# Editing a minibinder against a protein tyrosine phosphatase

Our target is a protein tyrosine phosphatase from Actinomycetes: MFRVMTVCTGNICRSPMAARMLRRALRDAGLEDDVEVGSSGTSRWELGKPIDPRARAVLEADEIDSASHRAREFDPAWFTDLDLILAMDVDHYDELRELAPDRRAAEKVHMFRGFVDGTGDLDPQDAGISDPWYGTDADFATTHRLIAEALPSLVGWIRDHRDAGIAHR

We start from this 70-residue minibinder: QLSPFEIRYQLKQRVKALRAAGYDKSNREYREFVELVEEAQRVMRKIERKQRRGEDPSEEIRELERLLAQ

In silico complex, binder last:
């Protein structure tokens, strides 16, 4: 099983949207049985809360269910079990790499939008998705679009690397 | 006096009040306040990390106090 986790701050907007959209894209690509996708936050501030209602509305318009989501804090012990860790912005990227126990673990951390179009050596500053919580419904629509733009390349990358993750286990 | 949790709660409540009053990102003062809140949250997370590691967070506490004085 190839294990993927999206990470933002509170785990109520960006990372649960990204995880649900990625899970749907993987299912559509026939990879559902090979890949698990979860999400978490760099803080415990929203622990136990459902997805933000505005994020839920955008996902529902895209026919994606999120009712079972409950916010949780990222646990550094998970580095050993995770194959790919997807930071939603540069703060998450930096914090996750600092939490990593060694260089091998830190190398599992990638920017979510680092998978958009030709960005192999992407500067993390340029690949962030800003927190829509402070904005309007338009900011949540923007978040959805920015996530969607990364999905084709991300699914392709996961398809190509899933056997390597299994072999390491 | 206030914990990072209580500070975050107070800041988030103020953001909610401003949004309820009709402010959004088209307003420069609102954008500046959001930037302040996000910076304060980054500092608060760094304080929490240092505390978990047994490291001295005094510099970050002073920075948080400076931000909140704005």
């Amino acid at each position: 099983m190839f294990r993927v986790m999206t990470v933002c701050t509170g785990n109520i907007c960006r990372s649960p949207m990204a995880a649900r959209m990625l899970r749907r894209a993987l299912r559509d690509a026939g990879l559902e049985d090979d890949v698990e996708v979860g999400s978490s936050g760099t803080s415990r501030w929203e622990l136990g809360k459902p997805i933000d209602p505005r994020a839920r509305a955008v996902l529902e318009a895209d026919e994606i269910d999120s009712a079972s989501h409950r916010a949780r804090e990222f646990d550094p012990a998970w580095f050993t079990d995770l194959d790919l860790i997807l930071a939603m912005d540069v703060d998450h990227y930096d914090e996750l790499r600092e939490l990593a126990p060694d260089r091998r673990a830190a190398e599992k951390v990638h920017m979510f939008r680092g998978f958009v179009d030709g960005t192999g050596d992407l500067d993390p500053q340029d690949a962030g998705i800003s927190d829509p919580w402070y904005g309007t419904d338009a900011d949540f629509a923007t978040t959805h679009r920015l996530i969607a733009e990364a999905l084709p390349s991300l699914v392709g990358w996961i398809r190509d690397h899933r056997d390597a993750g299994i072999a390491h286990r | 006096q206030l914990s990072p949790f209580e500070i975050r709660y107070q800041l988030k409540q103020r953001v909610k009040a401003l949004r309820a009053a009709g402010y959004d990102k088209s307003n420069r003062e609102y954008r500046e306040f959001v930037e302040l809140v996000e910076e304060a949250q980054r500092v608060m997370r760094k304080i929490e990390r240092k505390q978990r590691r047994g490291e001295d967070p005094s510099e970050e506490i002073r920075e948080l106090e400076r931000l909140l004085a704005q």

The site combines aromatic loop residues, target W45, W133 and Y134, with acidic ones, including target E46, D91 and E95. Binder helices 1 and 2 lie across it. Every structure and binding outcome here is predicted; nothing is measured.

Each variant is built on the best design so far, the template. I always label target residues as such; the others are the binder's.

1. With Y30→H/R45→E, predicted binding comes out far weaker than for the template. Y30 hydrogen-bonds to the backbone of target Y134, and R45 forms salt bridges with target D91 and E95. The variant has no reliable pose, but histidine may fall short of that backbone, and glutamate probably repels those acids.

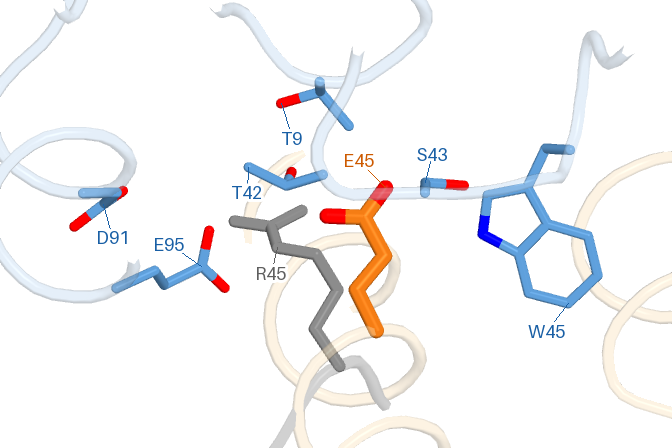
R45→E, old side chain gray and new orange, with target residues including W45, D91 and E95 in blue. Each close-up shows one of several predicted models, with close polar atoms joined by dashes; the discussion ignores those that don't recur across predictions.

2. With M44→Y/E48→M, the binder may well bind far less avidly, the prediction says. Both original residues rest against target W45, and E48 hydrogen-bonds to it. Lacking a trustworthy pose, we can only suspect crowding by tyrosine or loss of that bond.

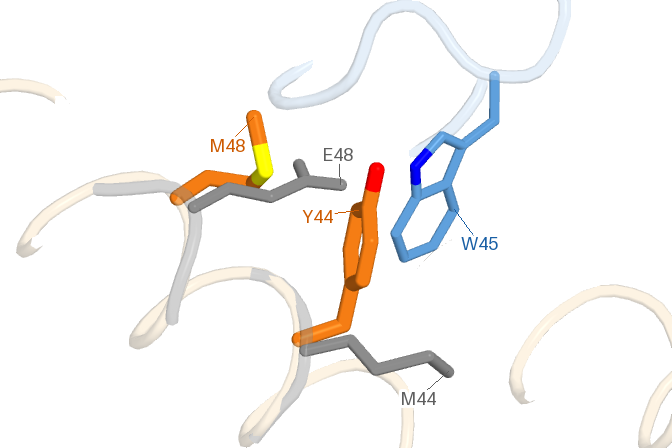
M44→Y/E48→M beside target W45, with the variant laid onto the template's pose.

3. Against the template, Q41→K/E48→V likely loses heavily on predicted binding. Q41 spans two rings, touching target W45 and hydrogen-bonding to target Y134. The variant's placement is uncertain, but it plausibly sacrifices hydrogen bonds at both edited positions.

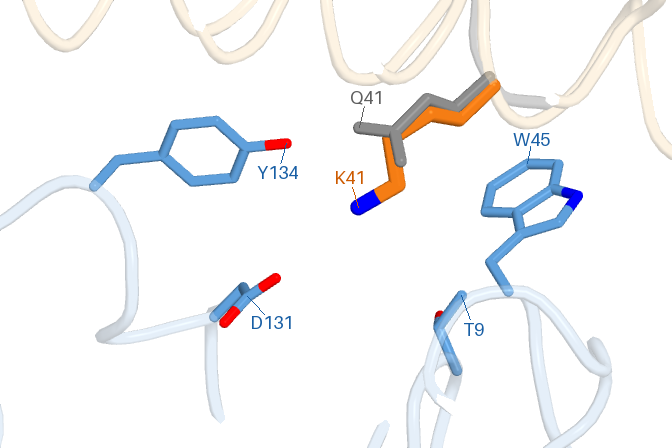
Q41→K near target W45, D131 and Y134, overlaid on the template's pose.

4. Versus the template, K25→Y/R53→E is predicted to bind about equally well. Salt bridges to target D139 and E98 disappear, while Y25 lies against target Y134, G135 and D139 and hydrogen-bonds to the backbone of target D131. Gains and losses may cancel, and the template stays.

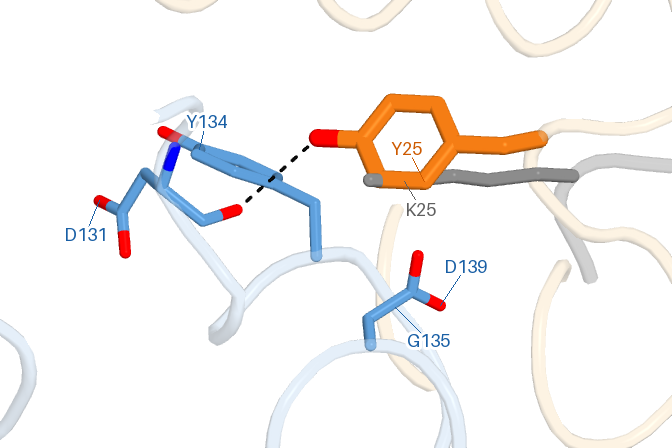
K25→Y among target D131, Y134, G135 and D139.

5. Q41→R/R45→T/E48→Q is a predicted loss for binding. All three original side chains touch target W45, and threonine cannot reproduce the salt bridges of R45. No dependable pose emerges, so we cannot divide the blame.

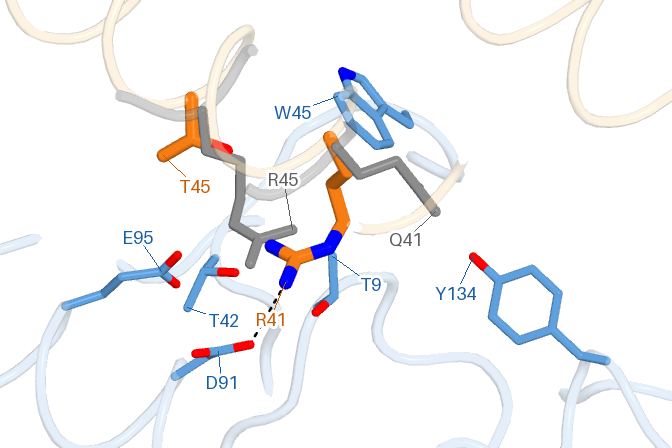
Q41→R/R45→T with target W45, D91, E95 and Y134.

6. With Y30→Q/R53→E, computed binding comes out far weaker than for the template. The pose is unresolved, but R53→E is tolerated in variant 4, so suspicion falls on losing Y30 and its bond to the backbone of target Y134.

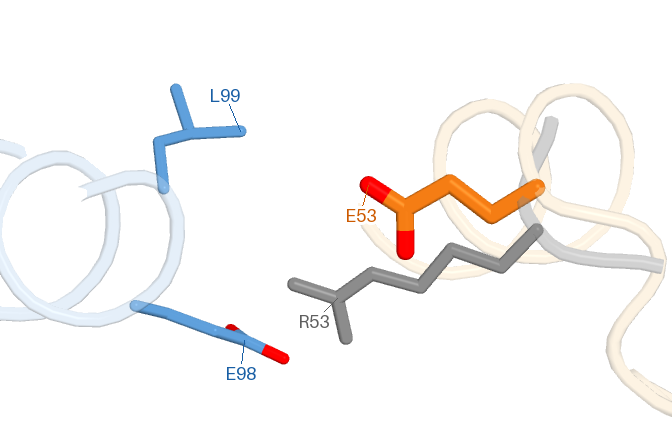
R53→E near target E98 and L99, overlaid on the template's pose.

7. With R45→F/R53→H, the modelled binder may well bind much as before. F45 trades salt bridges for packing against target E95 and L99, and H53 has no lasting partner. Elsewhere F5 reaches target W45, while R8 loses its salt bridge and E48 its hydrogen bond. Neither edit is kept, but position 45 appears not to require a charge.

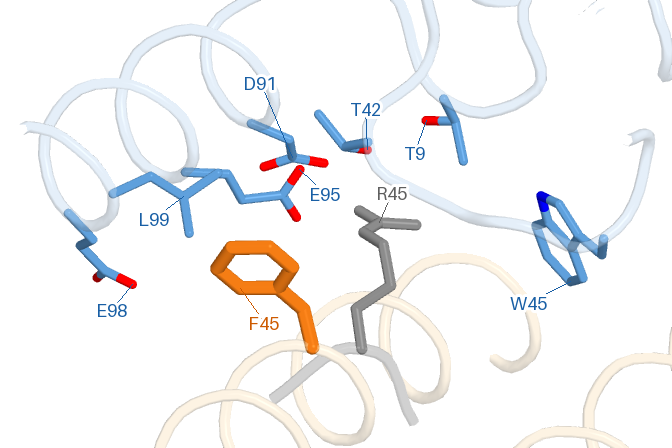
R45→F with target W45, D91, E95 and L99.

8. Against the template, R8→Y/R52→E likely wins on predicted binding. Y8 still touches target W45 and replaces a salt bridge to target E46 with packing and a hydrogen bond. Position 52 switches its salt bridge from target E73, which stays close, to target R44, and F5 meets target W45. Either edit could be responsible, and both carry forward.

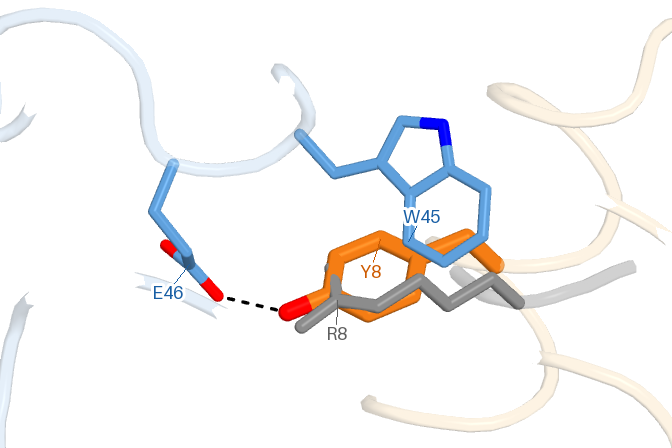
R8→Y beside target W45 and E46.

9. Versus the template, L36→M/R45→L is predicted to bind better. Position 36 has no stable contact before or after, so L45 is the likelier cause. It gives up the salt bridge to target E95 but still lies against target S43 and W45. A compact hydrophobic group may suit that ring better than a partly buried charge. Both edits are kept.

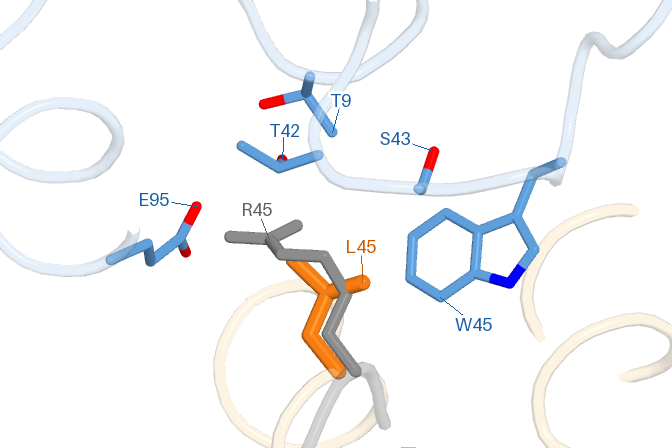
R45→L with target T42, S43, W45 and E95.

10. F5→L/D24→T/N27→D is a predicted gain for binding. L5 touches target W45 as phenylalanine does, T24 just grazes target T136, and position 27 remains without a partner. These contacts do not really explain the gain. All three edits enter the template.

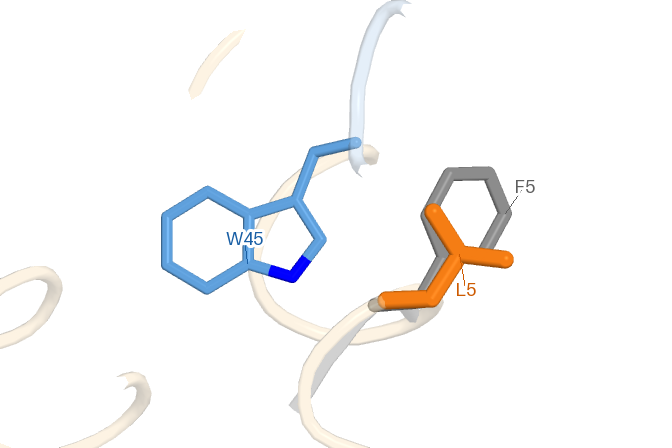
F5→L beside target W45.

11. With Q1→G/K25→M, predicted binding comes out weaker than for the template. Position 1 has no lasting contact either way. In this template K25 leans on target Y134, and methionine loses that contact, which may account for the drop.

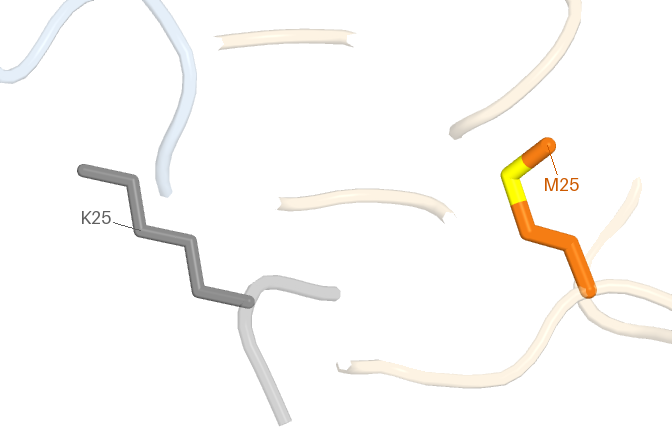
K25→M, with the old binder laid onto the new pose and no target residue near enough to draw.

12. With Y8→N/L45→M, the modelled binder may well bind less avidly. N8 still touches target W45 but loses both packing and hydrogen bonding with target E46. M45 keeps leucine's contacts and adds target T9, while R42 stops packing against target D91. The shorter side chain at position 8 seems the likelier cause.

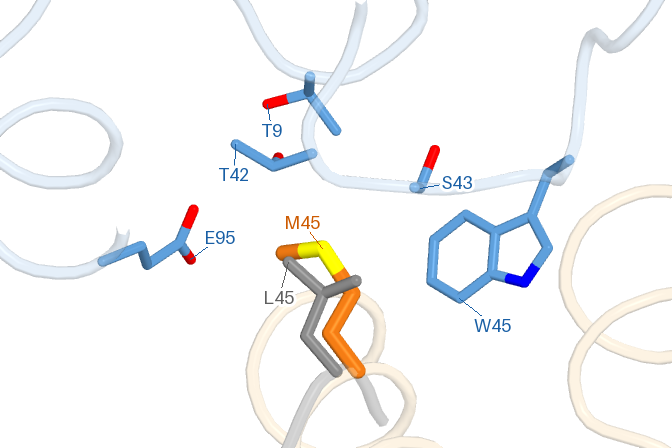
L45→M among target T9, T42, S43 and W45.

13. Against the template, P4→V/E35→A/E38→Q likely ties on predicted binding. V4 sits more fully against target W45, position 35 has no partner, and Q38 still touches target Y134 while removing a like charge near target D131. R53 gains a salt bridge as R49 loses one. That charge relief brings no evident benefit, and the template stays.

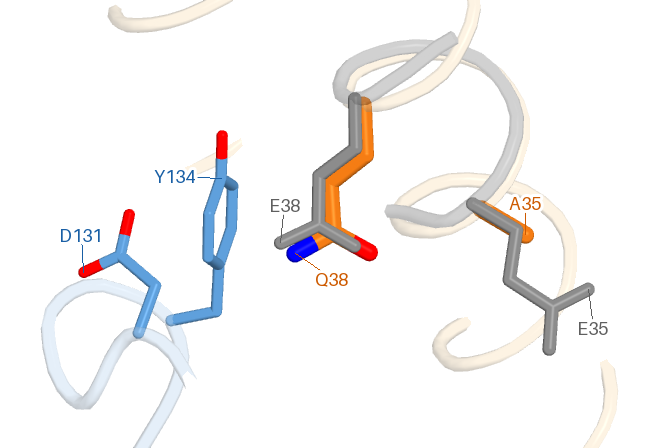
E35→A/E38→Q with target D131 and Y134.

14. Versus the template, K12→Y/K16→Q is expected to bind far worse. Both lysines lie against target W133, and K12 also pairs with target E46. The variant cannot be placed reliably, but tyrosine cannot form that salt bridge and may crowd the tryptophan.

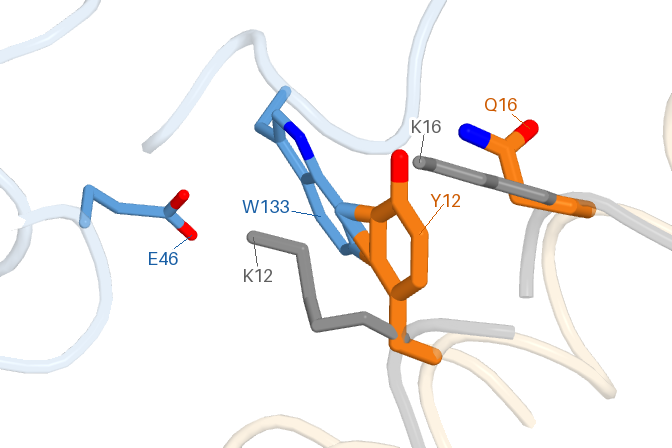
K12→Y/K16→Q near target E46 and W133.

15. P4→V/K16→E is roughly binding-neutral in the prediction. V4 again meets target W45, and E16 keeps the contact with target W133 despite its reversed charge. Neither is kept, but this tolerance points toward K12→Y as the trouble in variant 14.

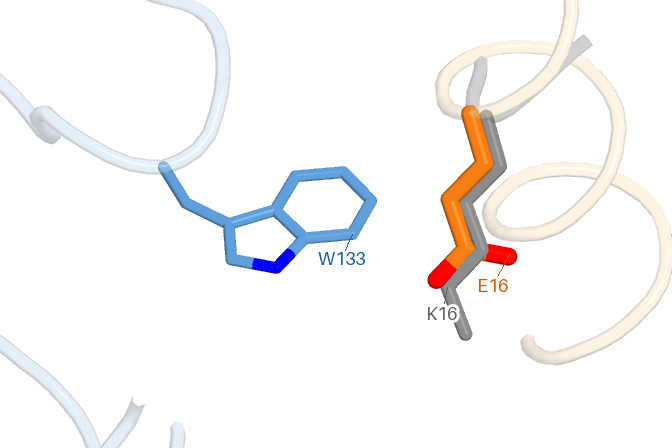
K16→E beside target W133.

16. With Y8→R/L45→R, computed binding comes out far weaker than for the template. The restored arginines form salt bridges with target E46 and E95, but L5 leaves target W45 and K12 loses its own bridge to target E46. This supports a preference for uncharged packing at these positions, without separating the two.

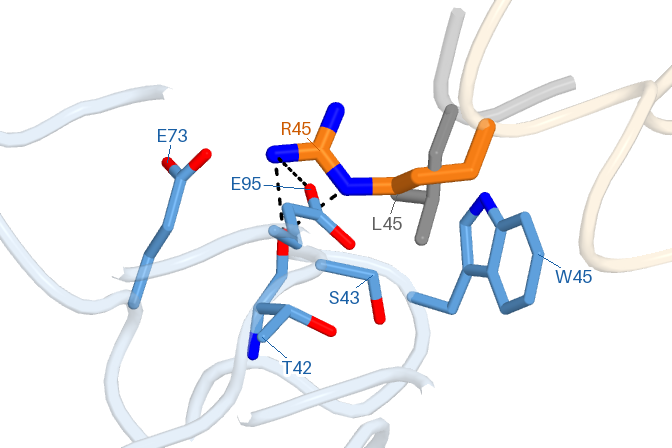
L45→R with target T42, S43, W45 and E95.

17. With R42→Y/E52→W, the modelled binder may well bind far less avidly. Y42 touches target D91 and E95 but forfeits the salt bridge to the former. W52 merely brushes target R44, the charged partner of E52. At one or both positions, a ring apparently cannot replace a charge pair.

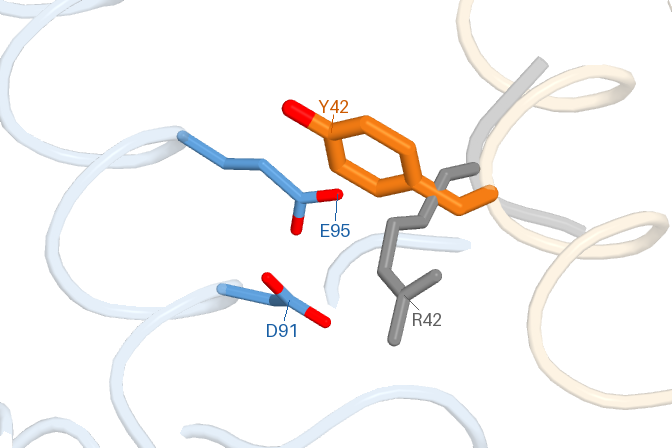
R42→Y beside target D91 and E95.

18. Against the template, P4→V/I61→V likely ties on predicted binding. V4 adds packing with target W45, and position 61, on helix 3, has no lasting contact. K12 and R49 lose their salt bridges, perhaps offsetting any gain, and the template stays.

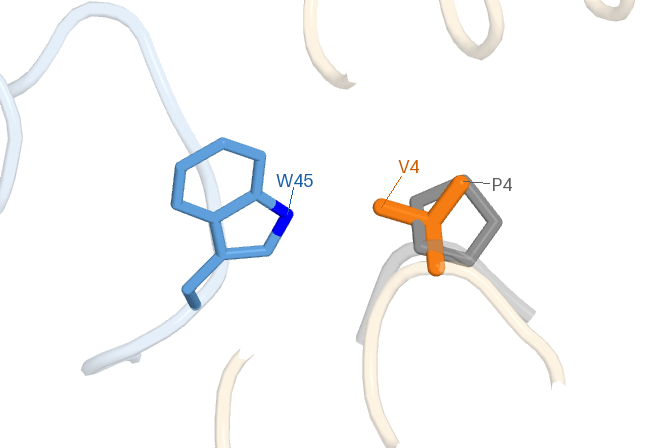
P4→V beside target W45.

The best design overall is variant 10: QLSPLEIYYQLKQRVKALRAAGYTKSDREYREFVEMVEEAQRVMLKIERKQERGEDPSEEIRELERLLAQ

It carries F5→L/R8→Y/D24→T/N27→D/L36→M/R45→L/R52→E. Its interface is modelled with confidence, and its predicted binding is far better than the starting design's.

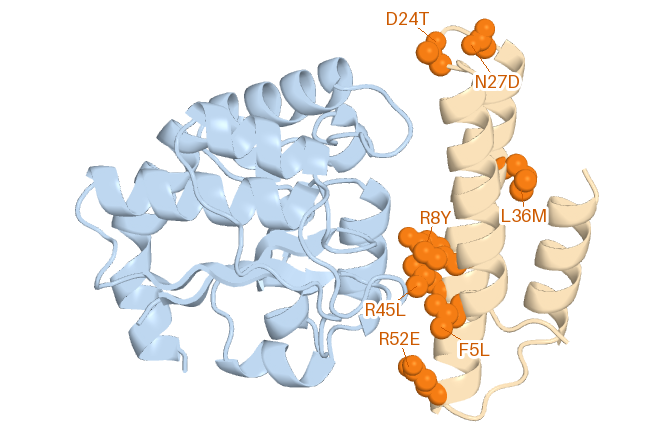
The final complex, target pale blue and binder pale orange, with side chains changed from the start as orange spheres.

So what does this target want? The predictions favor surrounding target W45 with hydrophobic surface from L5, Y8, M44 and L45, supported by hydrogen bonds from Y8 to target E46, Q41 to target Y134, and E48 to target W45. Around target W133 and Y134, they favor keeping K12, Y30 and a side chain at 25 that reaches the loop, such as lysine or tyrosine. V15, R19, V34 and V37 also sit there, but are untested.

Charge pairing looks useful for R42 with target D91 and E52 with target R44, whereas positions 4, 16, 38 and 53 tolerate the replacements tried. The predictions argue against restoring arginines at 8 and 45, shortening Y8 or Y30, putting rings at 12, 42, 44 or 52, and disturbing Q41 and E48. Because every variant combines edits, each of these single-position preferences remains an inference.